Scientist: The target is the hydrogenase maturation factor HypA, from unclassified Elusimicrobiota.

Target sequence: MHELSMAHELFEVITQNAEKNGLTKISKITIKLGKASGIEKDFLRHSLVEHIFPGTIAENAELVFIPEGIILKCRNCGQTITDETSSKCPNCGKEQFDIVSGKDVFVESIEEK

Starting minibinder: QPRKIDVGEYARMMRMALRMFEKMSEEEQRAFIRIFLQSGDEDARYIGRFLLRLLRRRLRENQ

A model of the two together, with the target as the first chain:
């Protein structure tokens, strides 16, 4: 399942950084969720809470999901585009874009109280 | 004492490494892993260990 595989990757970041910083319990985890990631928030939350966190330092952690919007950049002229309703660059008219924001899901921060 | 650890930079590096890794042949993946495991940077070594675990899991699942 795509969300379960993603959950394992996120947990790796969580545990490595908790260990590195000497944390023994995590109270809050903030995750950036890109709108173009293809990841369903509720399924990811379920995977983490039900399948991964039990018995770990993250077991009772609050999960906060922050959506990250889609930002495109025209390959031809470099124009930044945040309006996803057009198929053409408003500056040069070309149709080749790179996604520069909103593709990823990643851990932004972890907290211990 | 409350502690907040900003892990965003590390997380973005991990995601970039994973995106590159997924596009590689198995031979390229093994070479990529060795580069990370042999790095002087501790965060890079952690990423390398994760990529190695991921590769090993996938190989077991294909058996």
């Amino acid at each position: 399942m795509h969300e379960l595989s993603m959950a394992h990757e996120l947990f790796e970041v969580i545990t490595q950084n908790a260990e590195k910083n000497g944390l023994t319990k995590i109270s809050k985890i903030t995750i950036k969720l890109g709108k173009a990631s293809g990841i369903e928030k509720d399924f990811l939350r379920h995977s983490l809470v039900e399948h991964i966190f039990p018995g770990t330092i993250a077991e009772n952690a609050e999960l906060v999901f922050i959506p990250e919007g889609i930002i495109l950049k025209c390959r031809n002229c470099g124009q930044t585009i945040t309006d996803e309703t057009s198929s053409k660059c408003p500056n040069c008219g070309k149709e080749q874009f790179d996604i520069v924001s909103g593709k990823d899901v990643f851990v932004e921060s972890i907290e211990e109280k | 004492q409350p502690r907040k650890i900003d892990v965003g930079e590390y997380a973005r590096m991990m995601r970039m490494a994973l995106r590159m890794f997924e596009k590689m042949s198995e031979e390229e993946q093994r070479a990529f892993i060795r580069i990370f495991l042999q790095s002087g940077d501790e965060d890079a070594r952690y990423i390398g260990r994760f990529l190695l675990r991921l590769l090993r899991r996938r190989l077991r699942e294909n058996q």

All structures and binding effects here are computed predictions, not measurements.

In the binder's strand, Arg3 forms a salt bridge and a backbone hydrogen bond with target Glu112, and contacts Asn21, Gly22 and Leu23. After R3P, how well is it predicted to bind?

Colleague: Far less well, and the model cannot place it reliably. Proline lacks both the charge and the backbone NH, so it likely disrupts strand pairing.

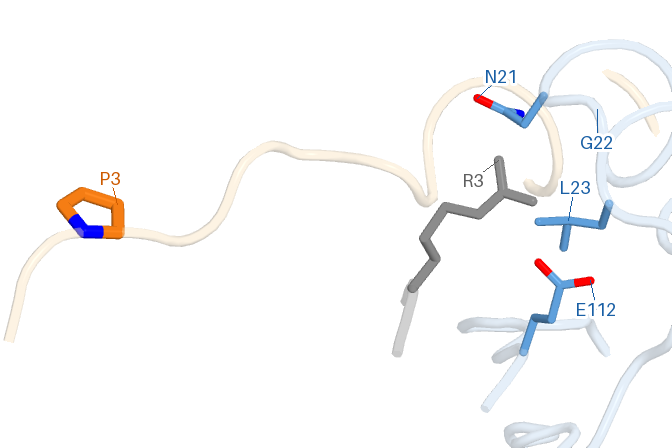
R3P overlaid on the earlier pose near target Asn21 and Glu112, with old side chains gray, new ones orange and target residues blue. Dashes in these pictures mark polar contacts in a single prediction; the discussion ignores those that don't recur across predictions.

Scientist: Binder Ile5 lies against target Asn21 and Ile110, while Arg15 pairs with target Glu9 and Asp104. Does I5E/R15F weaken binding?

Colleague: Yes, sharply, in the prediction, with no dependable pose. Putting charge beside Ile110 or losing the salt bridges could each be responsible.

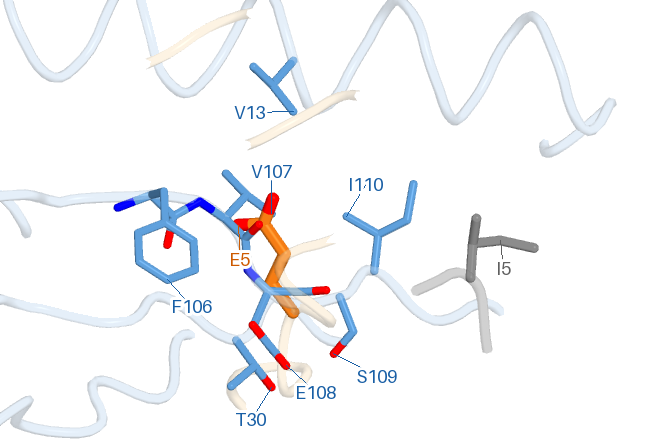
I5E overlaid on the earlier pose near target Val107 and Ile110.

Scientist: Is P2S/R3Q/K4V favourable? Besides Arg3, it replaces Pro2, which grazes target Glu112 and Lys113, and Lys4, which contacts target Ser109 and Glu111.

Colleague: No, it is predicted to be unfavourable. Ser2 meets Lys113, Val4 keeps Glu111, and Gln3 retains only the backbone bond. Removing positive charge beside target glutamates probably hurts.

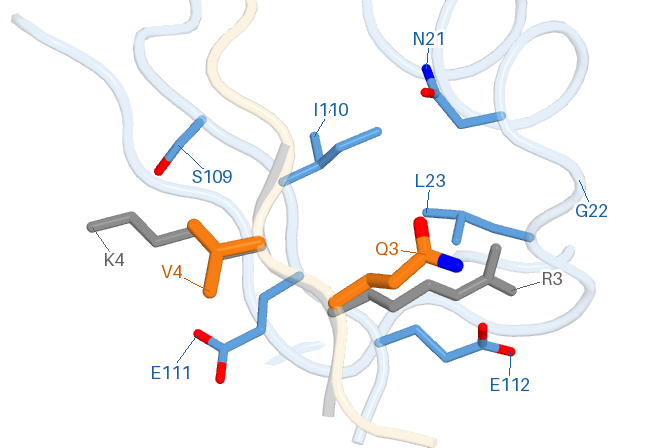
R3Q and K4V near target Glu111 and Glu112.

Scientist: Binder Val7 nestles among target Val13, Asn17 and Val107 through Ser109, and Ala11 touches target Phe106. Does V7A/A11Y enhance binding?

Colleague: No, predicted binding falls steeply and the pose is uncertain. Alanine may leave a cavity, or tyrosine may crowd a tight spot.

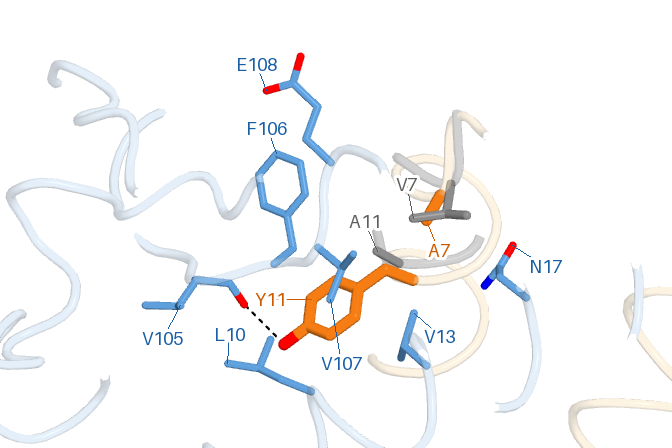
V7A and A11Y near target Val13, Phe106 and Val107.

Scientist: G8Y/A11V/R15M alters Ala11 and Arg15 along with Gly8, whose backbone bonds to target Glu108. Is it predicted to bind less well than the starting design?

Colleague: Yes, much less well by prediction, without a trustworthy pose. Crowding or lost salt bridges could explain it, but the edits cannot be separated.

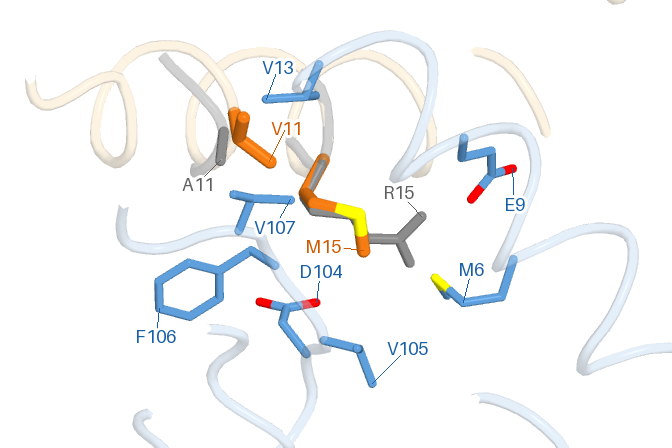
R15M and A11V overlaid on the earlier pose near target Glu9, Asp104 and Phe106.

Scientist: Met14, in the binder's first helix, only brushes target Glu12, Val13 and Gln16. M14V would impair recognition: true?

Colleague: Not true; predicted recognition improves, making this the current lead. Val14 settles against Val13, and binder Tyr10 gains contact with target Asn17. A compact hydrophobic side chain seems to fit this helix face better.

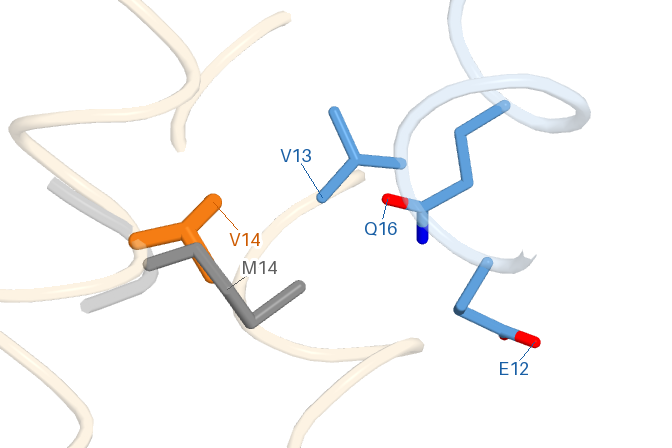
M14V near target Glu12, Val13 and Gln16.

Scientist: Binder Tyr10 also touches target Val13 and hydrogen-bonds to Gln16, while Lys4 lies along Ser109 and Glu111. How does K4T/Y10F bind?

Colleague: Less well than the current lead, by prediction. Thr4 hydrogen-bonds to Glu111, but Phe10 keeps only Val13, and Val14 loses its contact there. The missing hydroxyl or charge may be to blame.

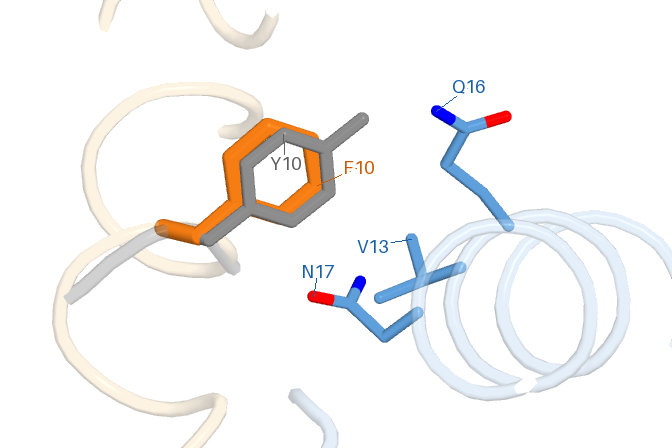
Y10F near target Val13, Gln16 and Asn17.

Scientist: Does I5R/R15D/L18V weaken binding? It replaces Ile5 beside target Ile110, the salt-bridging Arg15, and Leu18, which now just skims target Glu9.

Colleague: Yes, greatly, according to the model, which finds no reliable pose. Asp15 would face acidic Glu9 and Asp104, and Arg5 would bring charge to a hydrophobic contact. Valine's share is unclear.

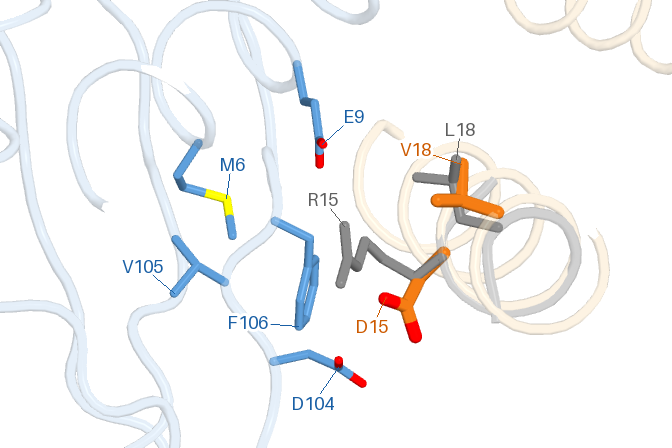
R15D and L18V overlaid on the earlier pose near target Glu9 and Asp104.

Scientist: Binder Arg12 rests on target Phe106, close to the like-charged Lys32. Is R12Y favourable?

Colleague: No, the prediction is unfavourable. Tyr12 makes no lasting target contact. Binder Arg15 gains Phe106 but loses its bridge to Glu9, which binder Arg58 picks up. Arg12's packing may be worth more than the repulsion costs.

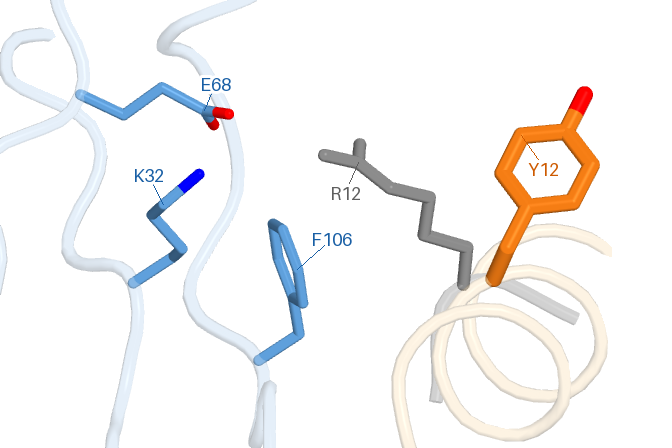
R12Y near target Lys32 and Phe106.

Scientist: R3M/F50M replaces Arg3, the partner of target Glu112, and Phe50, which lies against target Glu9 and Glu12. Does it enhance binding?

Colleague: No, it reduces modelled binding. Met3 touches target Leu23 and keeps the backbone pairing, but loses the salt bridge and the bonds to Asn21 and Gly22. Met50 trades Glu9 for Gln16. Again arginine's polar contacts seem valuable, though Met50 may contribute.

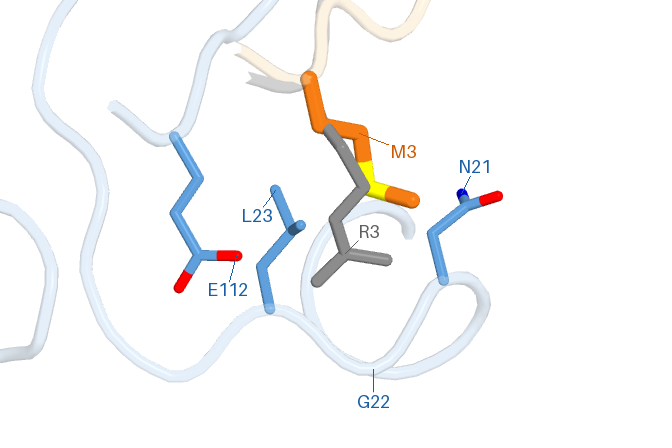
R3M near target Asn21, Leu23 and Glu112.

Scientist: K4R/G8L/A11S changes the residues beside target Glu111, Glu108 and Phe106, respectively. Is it expected to bind less well than the current lead?

Colleague: No, it is predicted to bind better and becomes the current lead. Arg4 adds a salt bridge to Glu108. Leu8 covers Phe106 and Glu108 while keeping the backbone bond, and Ser11 hydrogen-bonds to target Val107's backbone. Each plausibly helps, but none is isolated.

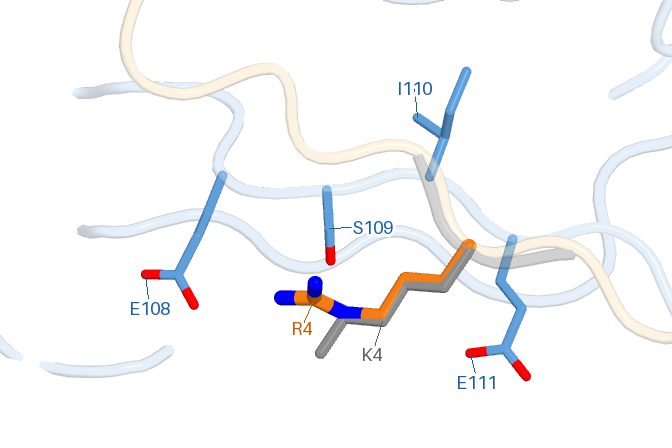
K4R near target Glu108, Ser109 and Glu111.

Scientist: P2K/Y10H/R12Y replaces the peripheral Pro2, Tyr10 by target Val13 and Gln16, and Arg12 on target Phe106. It would impair recognition: true?

Colleague: True, and severely, in the prediction; the pose becomes unreliable. R12Y was already unfavourable alone, and histidine may not reproduce tyrosine's packing and hydrogen bond.

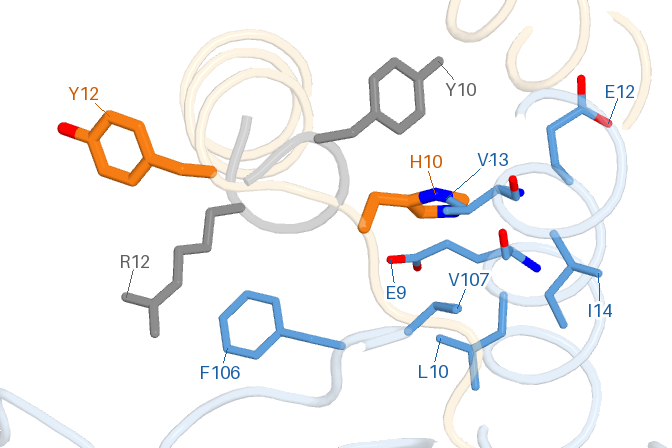
Y10H and R12Y overlaid on the earlier pose near target Val13 and Phe106.

Scientist: How does the binder fare after P2K/L8V? Pro2 grazes the target's tail, and Leu8 covers target Phe106 and Glu108.

Colleague: It is predicted to bind less well. Lys2 meets the like-charged target Lys113. Val8 keeps the side-chain contacts but loses the backbone bond, and Arg12 leaves Phe106. Valine's branching near the backbone may suit this spot poorly.

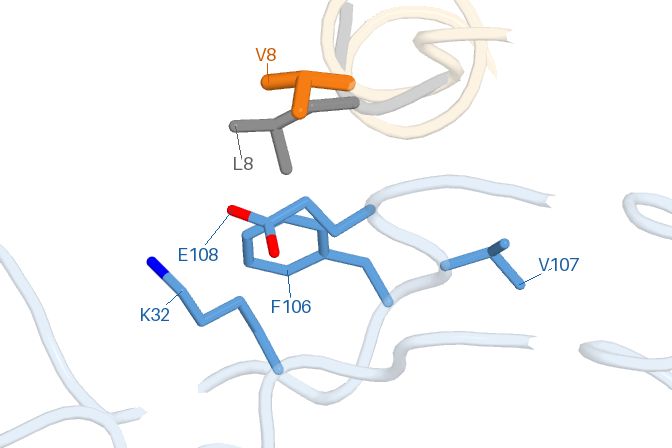
L8V near target Phe106 and Glu108.

Scientist: In the binder's third helix, Asp43 pairs with target Lys20, Tyr46 contacts Gln16 and Lys20, and Arg53 pairs with Glu12. Does D43E/Y46E/R53Q weaken binding?

Colleague: Yes, the predicted loss is large. Glu46 takes over the bridge to Lys20, while Glu43 and Gln53 hardly reach their partners. Added negative charge probably suits this largely acidic target helix badly.

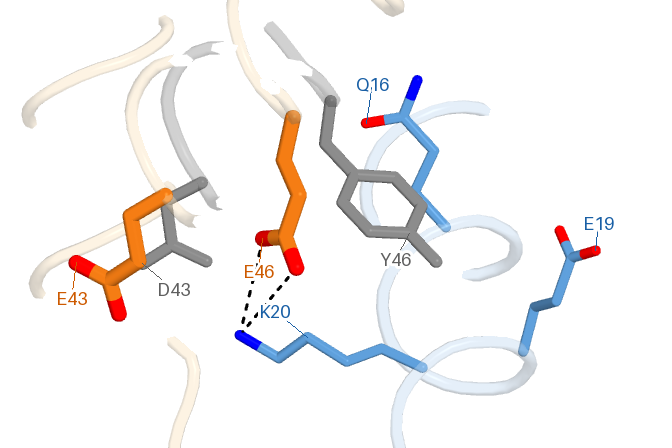
Y46E and D43E near target Gln16, Glu19 and Lys20.

Scientist: Is R19K/Y46R/F50Y favourable? Binder Arg19 pairs with target Asp104 near Lys103, Tyr46 sits by Gln16 and Lys20, and Phe50 by Glu9 and Glu12.

Colleague: Yes, it is predicted to be favourable and becomes the current lead. Arg46 hydrogen-bonds to Gln16 and forms a salt bridge with target Glu19. Lys19 keeps Asp104 without the close approach to Lys103, and Tyr50 rests on Glu12. Better charge matching is a plausible reason.

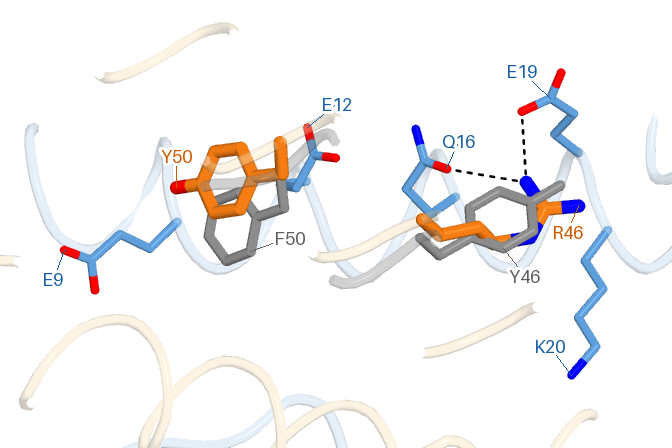
Y46R and F50Y near target Glu12, Gln16 and Glu19.

Scientist: Binder Arg3 and Ile5 pair through their backbones with target Glu112 and Ile110. Does R3G/I5F enhance binding?

Colleague: No, computed binding drops drastically, leaving no credible pose. Glycine removes the salt bridge and may loosen the strand, while phenylalanine may be too bulky.

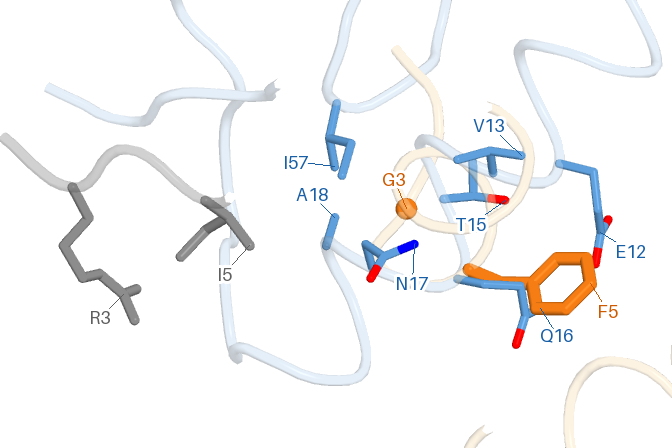
I5F and R3G overlaid on the earlier pose, with target Val13, Gln16 and Asn17 drawn.

Scientist: Binder Met16 has no persistent target contact, and Leu18 touches target Glu9. Is M16E/L18V expected to bind less well than the current lead?

Colleague: No, it is predicted to bind better, so both edits stay. Val18 keeps Glu9, which Val14 now also touches, and Leu8 reaches target Lys32. Glu16 sits near the like-charged Asp104, so its contacts do not explain the gain.

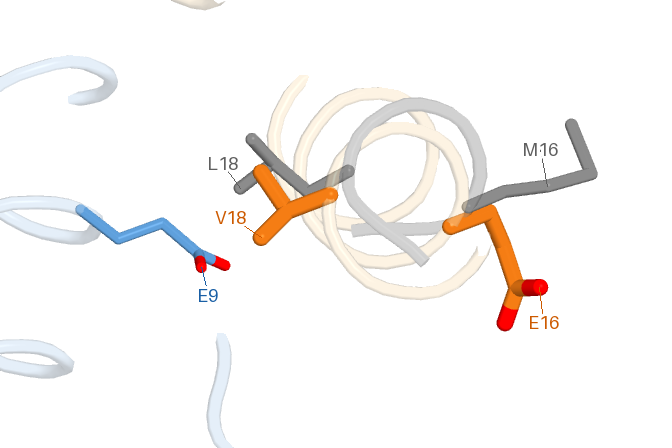
L18V and M16E, with target Glu9 drawn.

Scientist: Which design is best overall?

Colleague: That one, predicted to bind far better than the start, with a confidently modelled interface. It carries K4R/G8L/A11S/M14V/M16E/L18V/R19K/Y46R/F50Y.

Final sequence: QPRRIDVLEYSRMVREAVKMFEKMSEEEQRAFIRIFLQSGDEDARRIGRYLLRLLRRRLRENQ

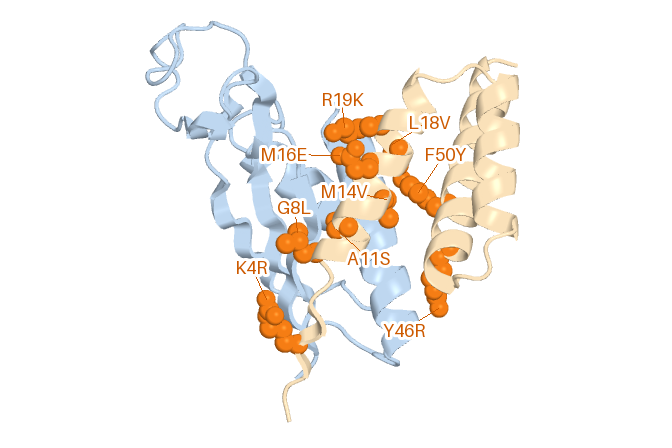
The final complex, with the target pale blue, the binder pale orange and changed side chains as orange spheres.

Scientist: What does this target want from a binder?

Colleague: The predictions favor a strand paired along target Glu108 to Glu112, with arginines at binder positions 3 and 4 and the hydrophobic Ile5 and Val7. Around target Phe106 they favor Leu8, a small residue such as serine at 11, and Arg12. Against the target helix they favor Tyr10 and a compact valine at 14.

They also favor matched charges: binder Arg15, Lys19, Arg46 and Arg53 facing target Glu9, Asp104, Glu19 and Glu12, and binder Asp43 facing Lys20.

They argue against replacing Arg3 or Arg12, charge or bulk at 5, larger residues at 11, and removing positive charges that face acids. Most of these preferences come from combined edits, so individual contributions remain uncertain.